# A helical minibinder against the ribonuclease P protein of *Spirochaeta thermophila*

The starting design is an 80-residue helical binder that lays its second helix across the ribonuclease P protein component of *Spirochaeta thermophila*. All structures and effects on binding described here are computed, and none has been tested experimentally.

Target sequence: MKRSLTKKERLARPKDIQRLFLEGRKVRVKGAGLTFIENGRDYCRILFVVPRSIKSKVERNRLKRVARECVRLQKDLLPPGYDLALILFPGDYLYEARMEQFRSLLKAAELVGEMDRIS

Starting binder: ELFSRVVKAAARLLDAGAKDEETFQFQLELIAYIVDEFFSPEERREFLEQLLRNVKNPQARERVRRFFRETFPEFEERFQ

Structure prediction before any mutation:
């Protein structure tokens, strides 16, 4: 189970989130967005943002779960040392398309190198 | 102060994204997350007022006003 997300990998402190928003770099693909900044640690911390415009709690929870799984299953693609916020926008996207959205965001952010060359 | 810095950063993001609907919506949702998580209802009102003064694009200002009205119940009476 080497692809779990632990409590230390959760970005939760208000000042850390505000710093990410204020100073972070931002990239977008169709259906998803990523904000990121170097954090000075040897691991990543991640925030899952669910659009406020989604009123259904069931749908918000589902989208957050999908986002969490996309990162968890592809955690080895992330270089260490970043705070990140991932947002998935609603849409008729299959699970594999969501997985590709995350990979495309990493490419747009220039955070993917070694694994991309092996595939 | 931090509040003023967030207002100015948010306005800059919204003006930069005004030409592209998906980018603008992305930036609005990030701003809404900050507002929802960190501001009381009274602070949200002050934030919106300052944000609208700092967004330069008139169409962007109207979209921001509409978004906040639809997203936060305390803003439904904003058009008095």
């Amino acid at each position: 189970m080497k692809r779990s997300l632990t409590k230390k990998e959760r970005l939760a402190r208000p000042k850390d989130i505000q710093r990410l928003f204020l100073e972070g770099r931002k990239v977008r693909v169709k259906g998803a967005g990523l904000t990121f900044i170097e954090n000075g640690r040897d691991y990543c911390r991640i925030l899952f943002v669910v659009p406020r415009s989604i009123k259904s709690k069931v749908e918000r929870n589902r989208l957050k779960r999908v986002a969490r799984e996309c990162v968890r299953l592809q955690k080895d693609l992330l270089p260490p040392g970043y705070d990140l916020a991932l947002i998935l926008f609603p849409g008729d996207y299959l699970y594999e398309a969501r997985m590709e959205q995350f990979r495309s965001l990493l490419k747009a952010a220039e955070l993917v190198g070694e694994m991309d060359r092996i595939s | 102060e931090l509040f003023s810095r967030v207002v100015k950063a948010a306005a800059r993001l919204l003006d930069a994204g005004a030409k592209d609907e998906e980018t603008f919506q992305f930036q609005l949702e990030l701003i809404a997350y900050i507002v929802d998580e960190f501001f009381s209802p009274e602070e949200r009102r002050e934030f919106l007022e300052q944000l609208l003064r700092n967004v330069k694009n008139p169409q962007a200002r109207e979209r921001v006003r509409r978004f906040f009205r639809e997203t936060f119940p305390e803003f439904e009476e904003r058009f008095q």

Residues belong to the binder unless marked as the target's. Along helix 2, Phe26, Leu30, Tyr33, Ile34 and Phe38 cover a largely nonpolar surface that includes target Ile17, Phe21, Leu47, Val49 and Ile87. On either side, Asp20 and Glu22 pair with target Arg28, and Asp36 with target Arg52. Helix 1 leans on the target helix bearing Gln18 and Leu22, while helix 4 approaches the target's Arg52 loop.

## The helical face and its margins

The first mutant, p.Leu2Asn + p.Phe38Trp, replaces a leucine touching target Gln18 and a phenylalanine against target Pro14 and Ile17. Its predicted affinity stays about level with the starting design, which remains the running best. Asn2 makes no lasting contact, while Trp38 keeps both partners, suggesting room for a larger ring.

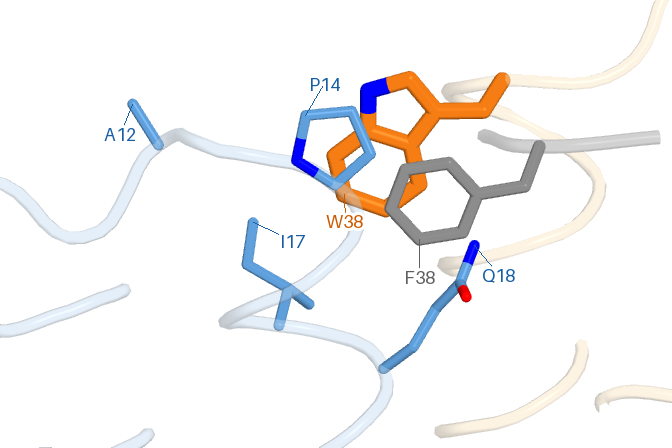
The p.Phe38Trp swap beside target Pro14, Ile17 and Gln18, with the old side chain gray, the new one orange and target residues blue. Dashes in these pictures mark polar contacts in a single prediction; the text goes by what most predictions agree on, which may be fewer bonds.

In p.Leu30Arg + p.Ala32Ser, the original leucine lies against target Phe21 and Lys26, and the alanine against target Arg52. Per the model, the pair severely impairs recognition and is discarded. No reliable bound arrangement emerges. Arginine plausibly suits neither the nonpolar site nor the neighboring lysine, although the serine may contribute.

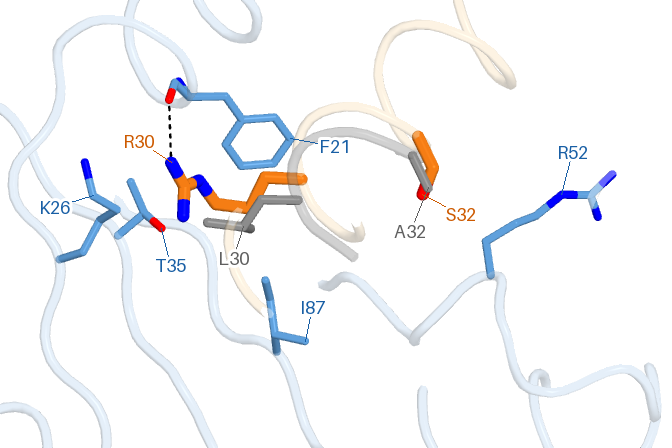
The p.Leu30Arg + p.Ala32Ser swaps with target Phe21, Lys26 and Arg52.

The swap p.Phe67Asp changes a helix 4 residue with no persistent target contact. Put simply, the binder is predicted to stick more tightly, and this becomes the running best. Asp67 only grazes target Arg52; elsewhere, Leu30 gains target Thr35 and Ile34 gains target Leu22, while Glu29 and Glu70 lose hydrogen bonds. An acid near a basic loop may help, but the contacts offer no clear explanation.

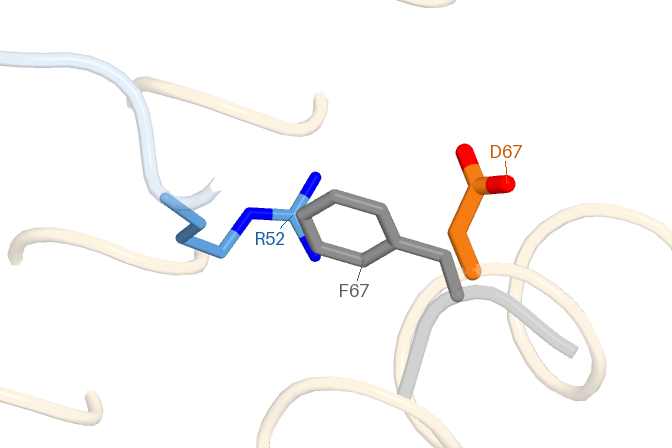
The p.Phe67Asp swap near target Arg52.

Next comes p.Ala10Ile, at an alanine that just brushes target Leu22. Modeled binding drops sharply, so alanine stays. The complex cannot be placed with confidence, perhaps because the branched side chain crowds the interface or the binder's own helices.

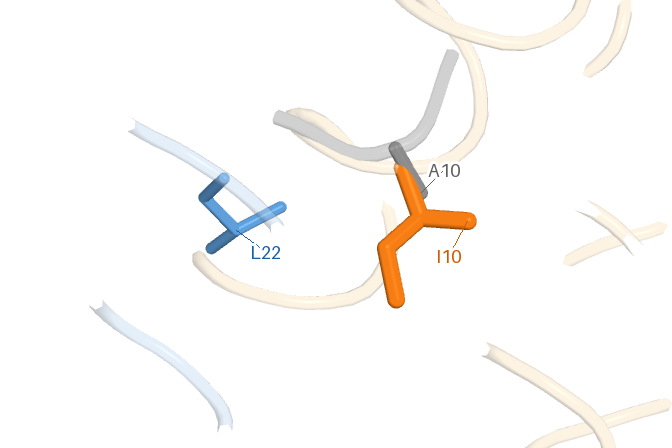
The p.Ala10Ile swap near target Leu22.

## Helix 2 along the target's strands

The mutant p.Val6Ile + p.Leu30Met alters a valine lightly touching target Gln18 and Leu22, and the leucine contacting target Phe21, Lys26 and Thr35. Adding these swaps should weaken binding, and neither is kept. Ile6 settles against target Gln18, but Met30 retains only target Phe21. Methionine may fit less snugly, though its effect is not isolated.

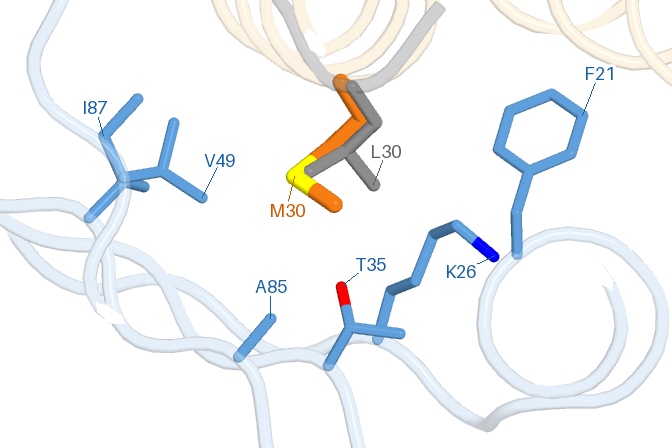
The p.Leu30Met swap among target Phe21, Lys26 and Thr35.

In p.Glu22Gln + p.Leu30Lys, the same leucine changes along with a glutamate salt-bridged to target Arg28. Affinity probably sinks below the running best, which stands. Gln22 still touches the arginine without the charge pairing, and Lys30 hydrogen-bonds to the backbone of target Phe21 but loses target Lys26. Both swaps make the binder more positive, a likely liability against this basic surface.

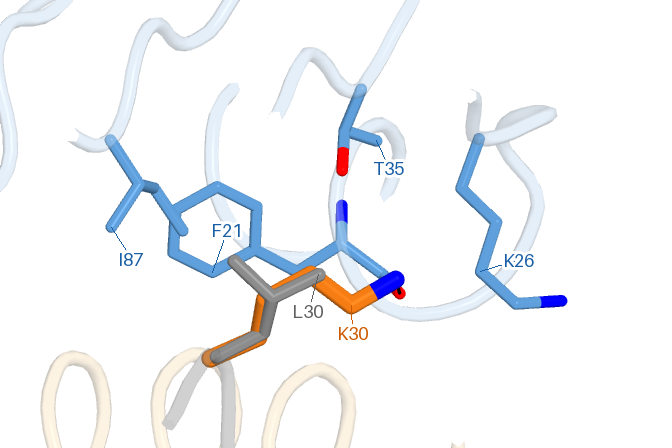
The p.Leu30Lys swap with target Phe21, Lys26 and Thr35.

The pair p.Thr23Leu + p.Gln25His replaces residues in faint contact with target Arg28 and Arg52, respectively. Per the model, it probably enhances recognition, and both swaps are carried forward. Leu23 lightly touches target Lys26 and Arg28, while His25 rests against target Phe89. The ring contact and extra nonpolar surface could each help.

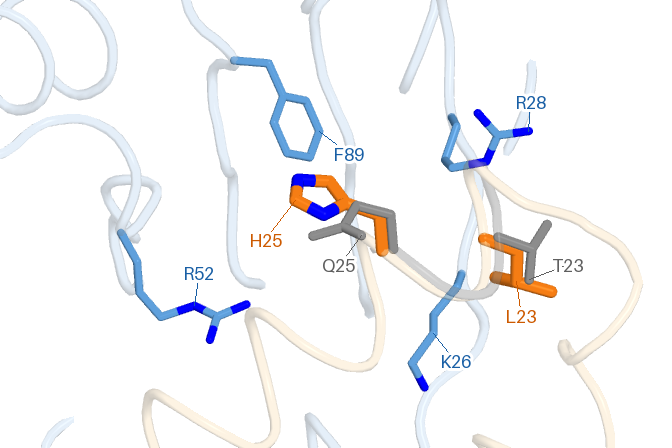
The p.Thr23Leu + p.Gln25His swaps with target Lys26, Arg28 and Phe89.

## Helix 1 and the center of the interface

In p.Leu2Ser + p.Ala9Gly, the leucine by now has no stable partner, and the alanine sits against target Leu22. The binder is expected to stick more tightly, making this the running best. Ser2 remains free of the target and Gly9 scarcely reaches target Leu22, so these contacts do not account for the gain.

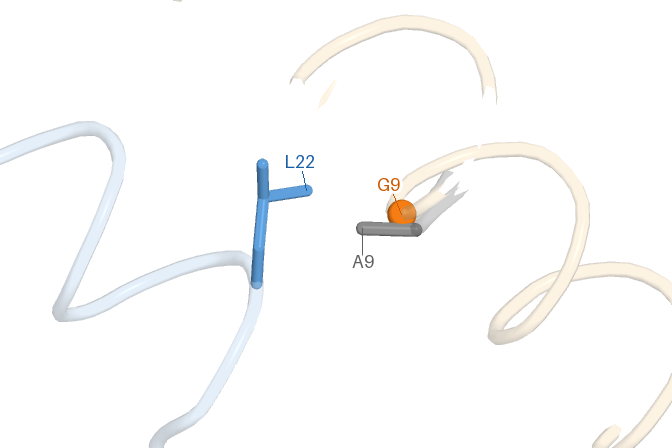
The p.Ala9Gly swap beside target Leu22.

The mutant p.Arg5Met + p.Phe26Tyr changes an arginine grazing target Glu23 and a phenylalanine nestled among target Lys26, Arg28, Gly33, Leu34, Ile87 and Phe89. Modeled binding holds roughly steady, and the running best is unchanged. Tyr26 hydrogen-bonds to target Thr35 and the backbone of target Leu34 and Thr35, but loses target Phe89. Met5 has no partner, and the Glu22 salt bridge disappears, so gains and losses may cancel.

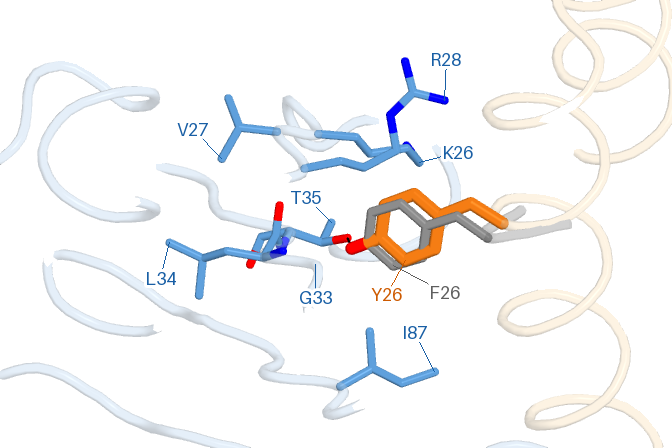
The p.Phe26Tyr swap with target Gly33, Leu34, Thr35 and Ile87.

The single swap p.Leu30Phe enlarges the residue contacting target Phe21, Lys26 and Thr35. It should make binding weaker and is not retained. The ring newly reaches target Ile17, Leu20, Leu47 and Ala85, yet leaves target Lys26, while Phe26, Glu29 and Tyr33 each lose a partner. Deeper reach apparently comes at the cost of the helix's overall seating.

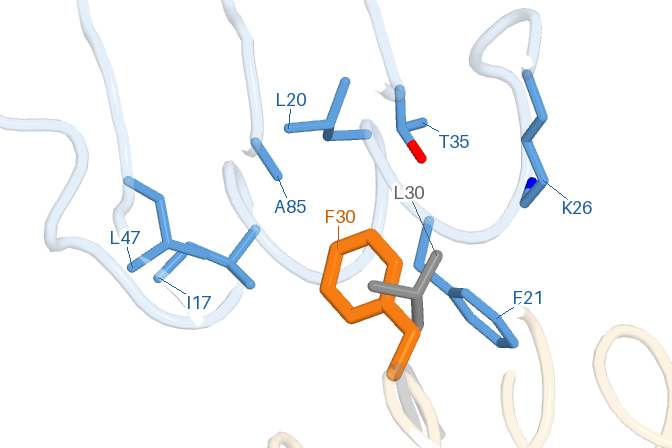
The p.Leu30Phe swap among target Ile17, Leu20, Phe21, Leu47 and Ala85.

In p.Leu23His + p.Leu30Ile, that leucine changes together with Leu23, which now rests on target Lys26. Predicted affinity falls far below the running best, and the pair is dropped. No dependable complex is obtained. Isoleucine branches close to the backbone and may fit poorly, but the histidine could share responsibility.

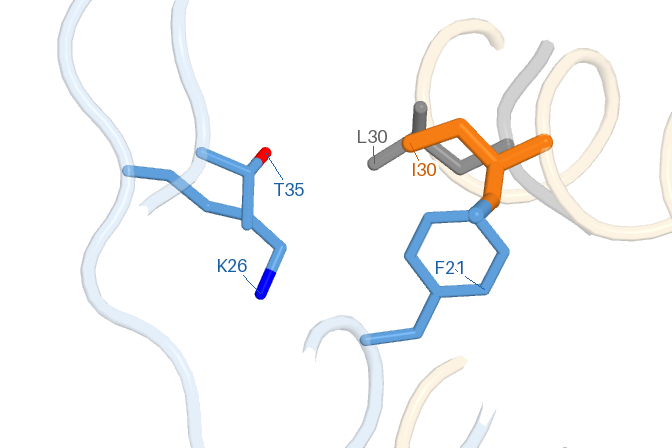
The p.Leu30Ile swap near target Phe21, Lys26 and Thr35.

The pair p.Phe26Glu + p.Leu30Phe replaces both central side chains, which together span target Phe21 to Phe89. Per the model, recognition is badly impaired, and neither swap survives. The binder's placement becomes uncertain. Since Phe30 alone costs less, putting a charge in Phe26's largely nonpolar site probably adds to the damage.

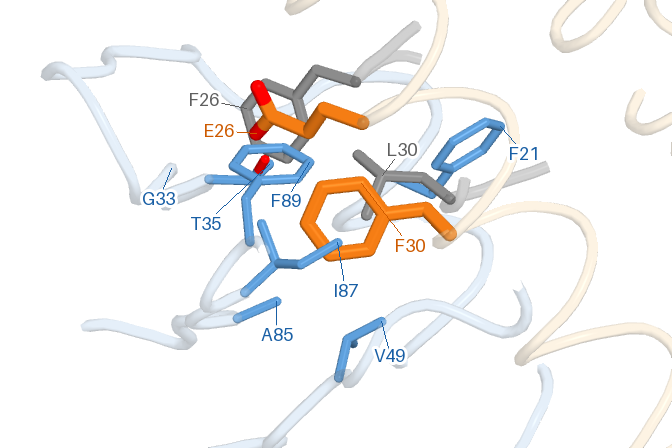
The p.Phe26Glu + p.Leu30Phe swaps with target Phe21, Gly33, Ile87 and Phe89.

## The nonpolar surface and its charged flanks

The mutant p.Asp20Glu + p.Tyr33Met alters an aspartate paired with target Arg28 and a tyrosine covering target Ile17, Phe21, Leu47 and Val49. The binder is predicted to stick far less tightly, so both originals stay. No trustworthy binding mode appears. Losing the broad ring seems the likelier cause, as glutamate preserves the charge, but the swaps are not separated.

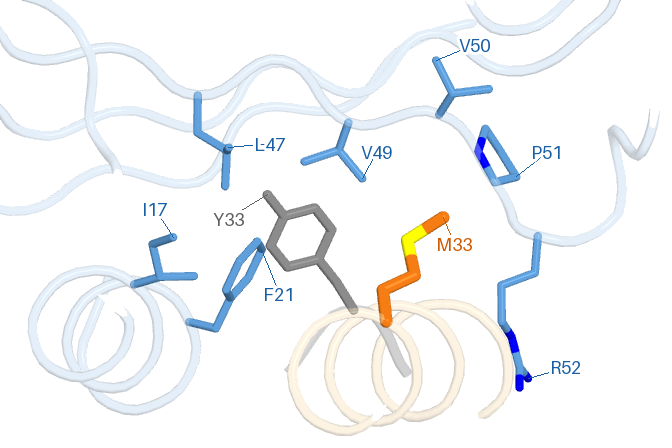
The p.Tyr33Met swap among target Ile17, Phe21, Leu47 and Val49.

In p.Ile31Phe + p.Asp67Tyr, the isoleucine currently lacks a steady partner, while the aspartate now forms a salt bridge with target Arg52. Computed binding rises, giving a new running best. Phe31 meets target Leu22, and Tyr67 skims target Arg52 and Ser53. Asp36 takes up a salt bridge with that arginine as Glu29 trades its own for a hydrogen bond to target Ser53, and Leu30 shifts from target Thr35 to Val49. Added nonpolar contact may help, and an acid at position 67 appears dispensable.

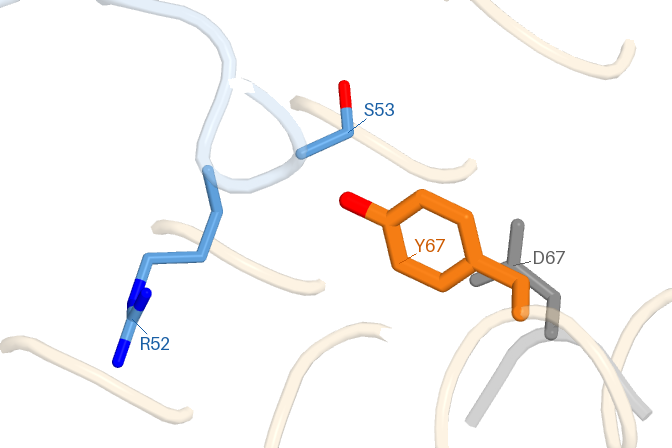
The p.Asp67Tyr swap near target Arg52 and Ser53.

The pair p.Phe26Leu + p.Leu30Val shrinks the phenylalanine beside target Ile87 and Phe89 and the leucine touching target Phe21, Lys26 and Val49. It should make binding much weaker and is rejected. Leu26 loses target Arg28 and Leu34, and Val30 reaches only target Phe21. The center is probably underfilled, despite a new hydrogen bond from Gln27 to target Lys26.

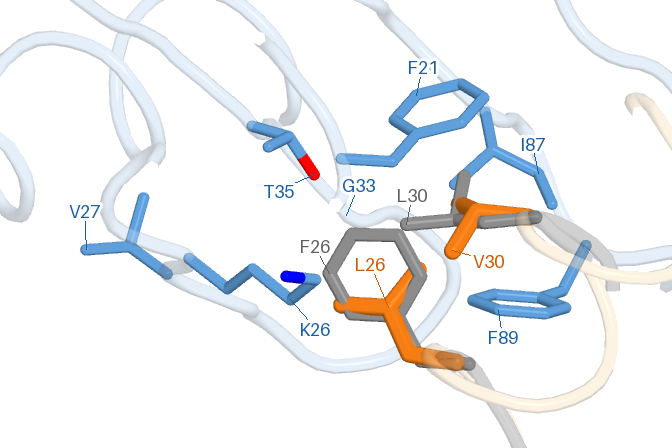
The p.Phe26Leu + p.Leu30Val swaps with target Phe21, Lys26, Ile87 and Phe89.

In p.Phe26Leu + p.Asp36Gly, the same phenylalanine changes alongside the aspartate paired with target Arg52. Affinity probably stays level with the running best, which is retained. Leu26 keeps only target Lys26 and Phe89, and Gly36 hardly contacts the arginine. This tolerance points to Val30, alone or combined with Leu26, as the preceding mutant's main problem.

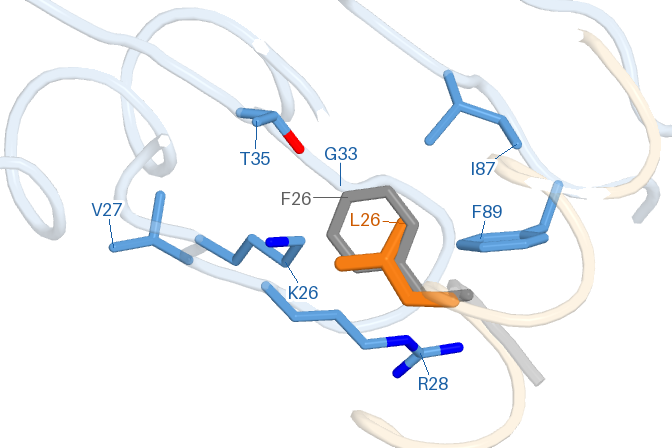
The p.Phe26Leu swap with target Lys26, Ile87 and Phe89.

The mutant p.Ser2Trp + p.Glu70Ala replaces a serine brushing target Gln18 and a glutamate whose backbone hydrogen-bonds to target Lys55. Per the model, recognition is essentially intact, and the swaps are not adopted. Trp2 lies against target Pro14, Lys15 and Gln18, hydrogen-bonding to the last, while Ile34 loses that glutamine. Ala70 preserves the backbone bond, which needs no particular side chain.

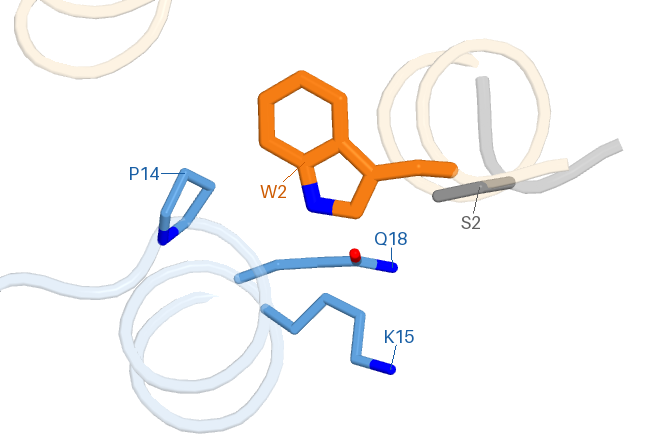
The p.Ser2Trp swap beside target Pro14, Lys15 and Gln18.

## What the target wants from a binder

The overall best design carries p.Leu2Ser + p.Ala9Gly + p.Thr23Leu + p.Gln25His + p.Ile31Phe + p.Phe67Tyr. It is predicted to bind far better than the starting design, with a confidently modeled interface.

Final binder: ESFSRVVKGAARLLDAGAKDEELFHFQLELFAYIVDEFFSPEERREFLEQLLRNVKNPQARERVRRYFRETFPEFEERFQ

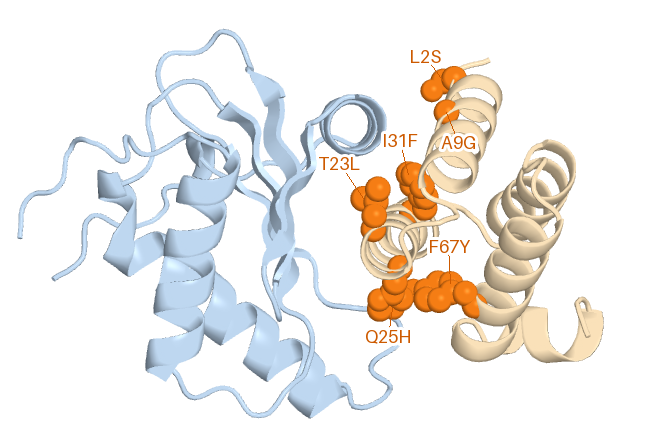
The final complex, with the target pale blue, the binder pale orange and side chains that differ from the start as orange spheres.

The predictions favor a nonpolar helix 2 face centered on Leu30 against target Phe21. Every mutant replacing this leucine fares worse, although only phenylalanine is tried alone. Position 26 suits a sizable uncharged side chain, with tyrosine or leucine tolerated in some combinations. Tyr33 appears worth preserving, and position 38 accepts either aromatic ring tried.

Around this center, the predictions favor Leu23 with His25, Phe31 with Tyr67, and Ser2 with Gly9, each supported only as a pair. Asp20 and Glu22 complement target Arg28 and Glu29 hydrogen-bonds to the target's Arg52 loop, whereas the Asp36 salt bridge appears expendable. The modeled results argue against bulk at position 10, charge at positions 26 and 30, and extra contacts that unseat the rest of the helix.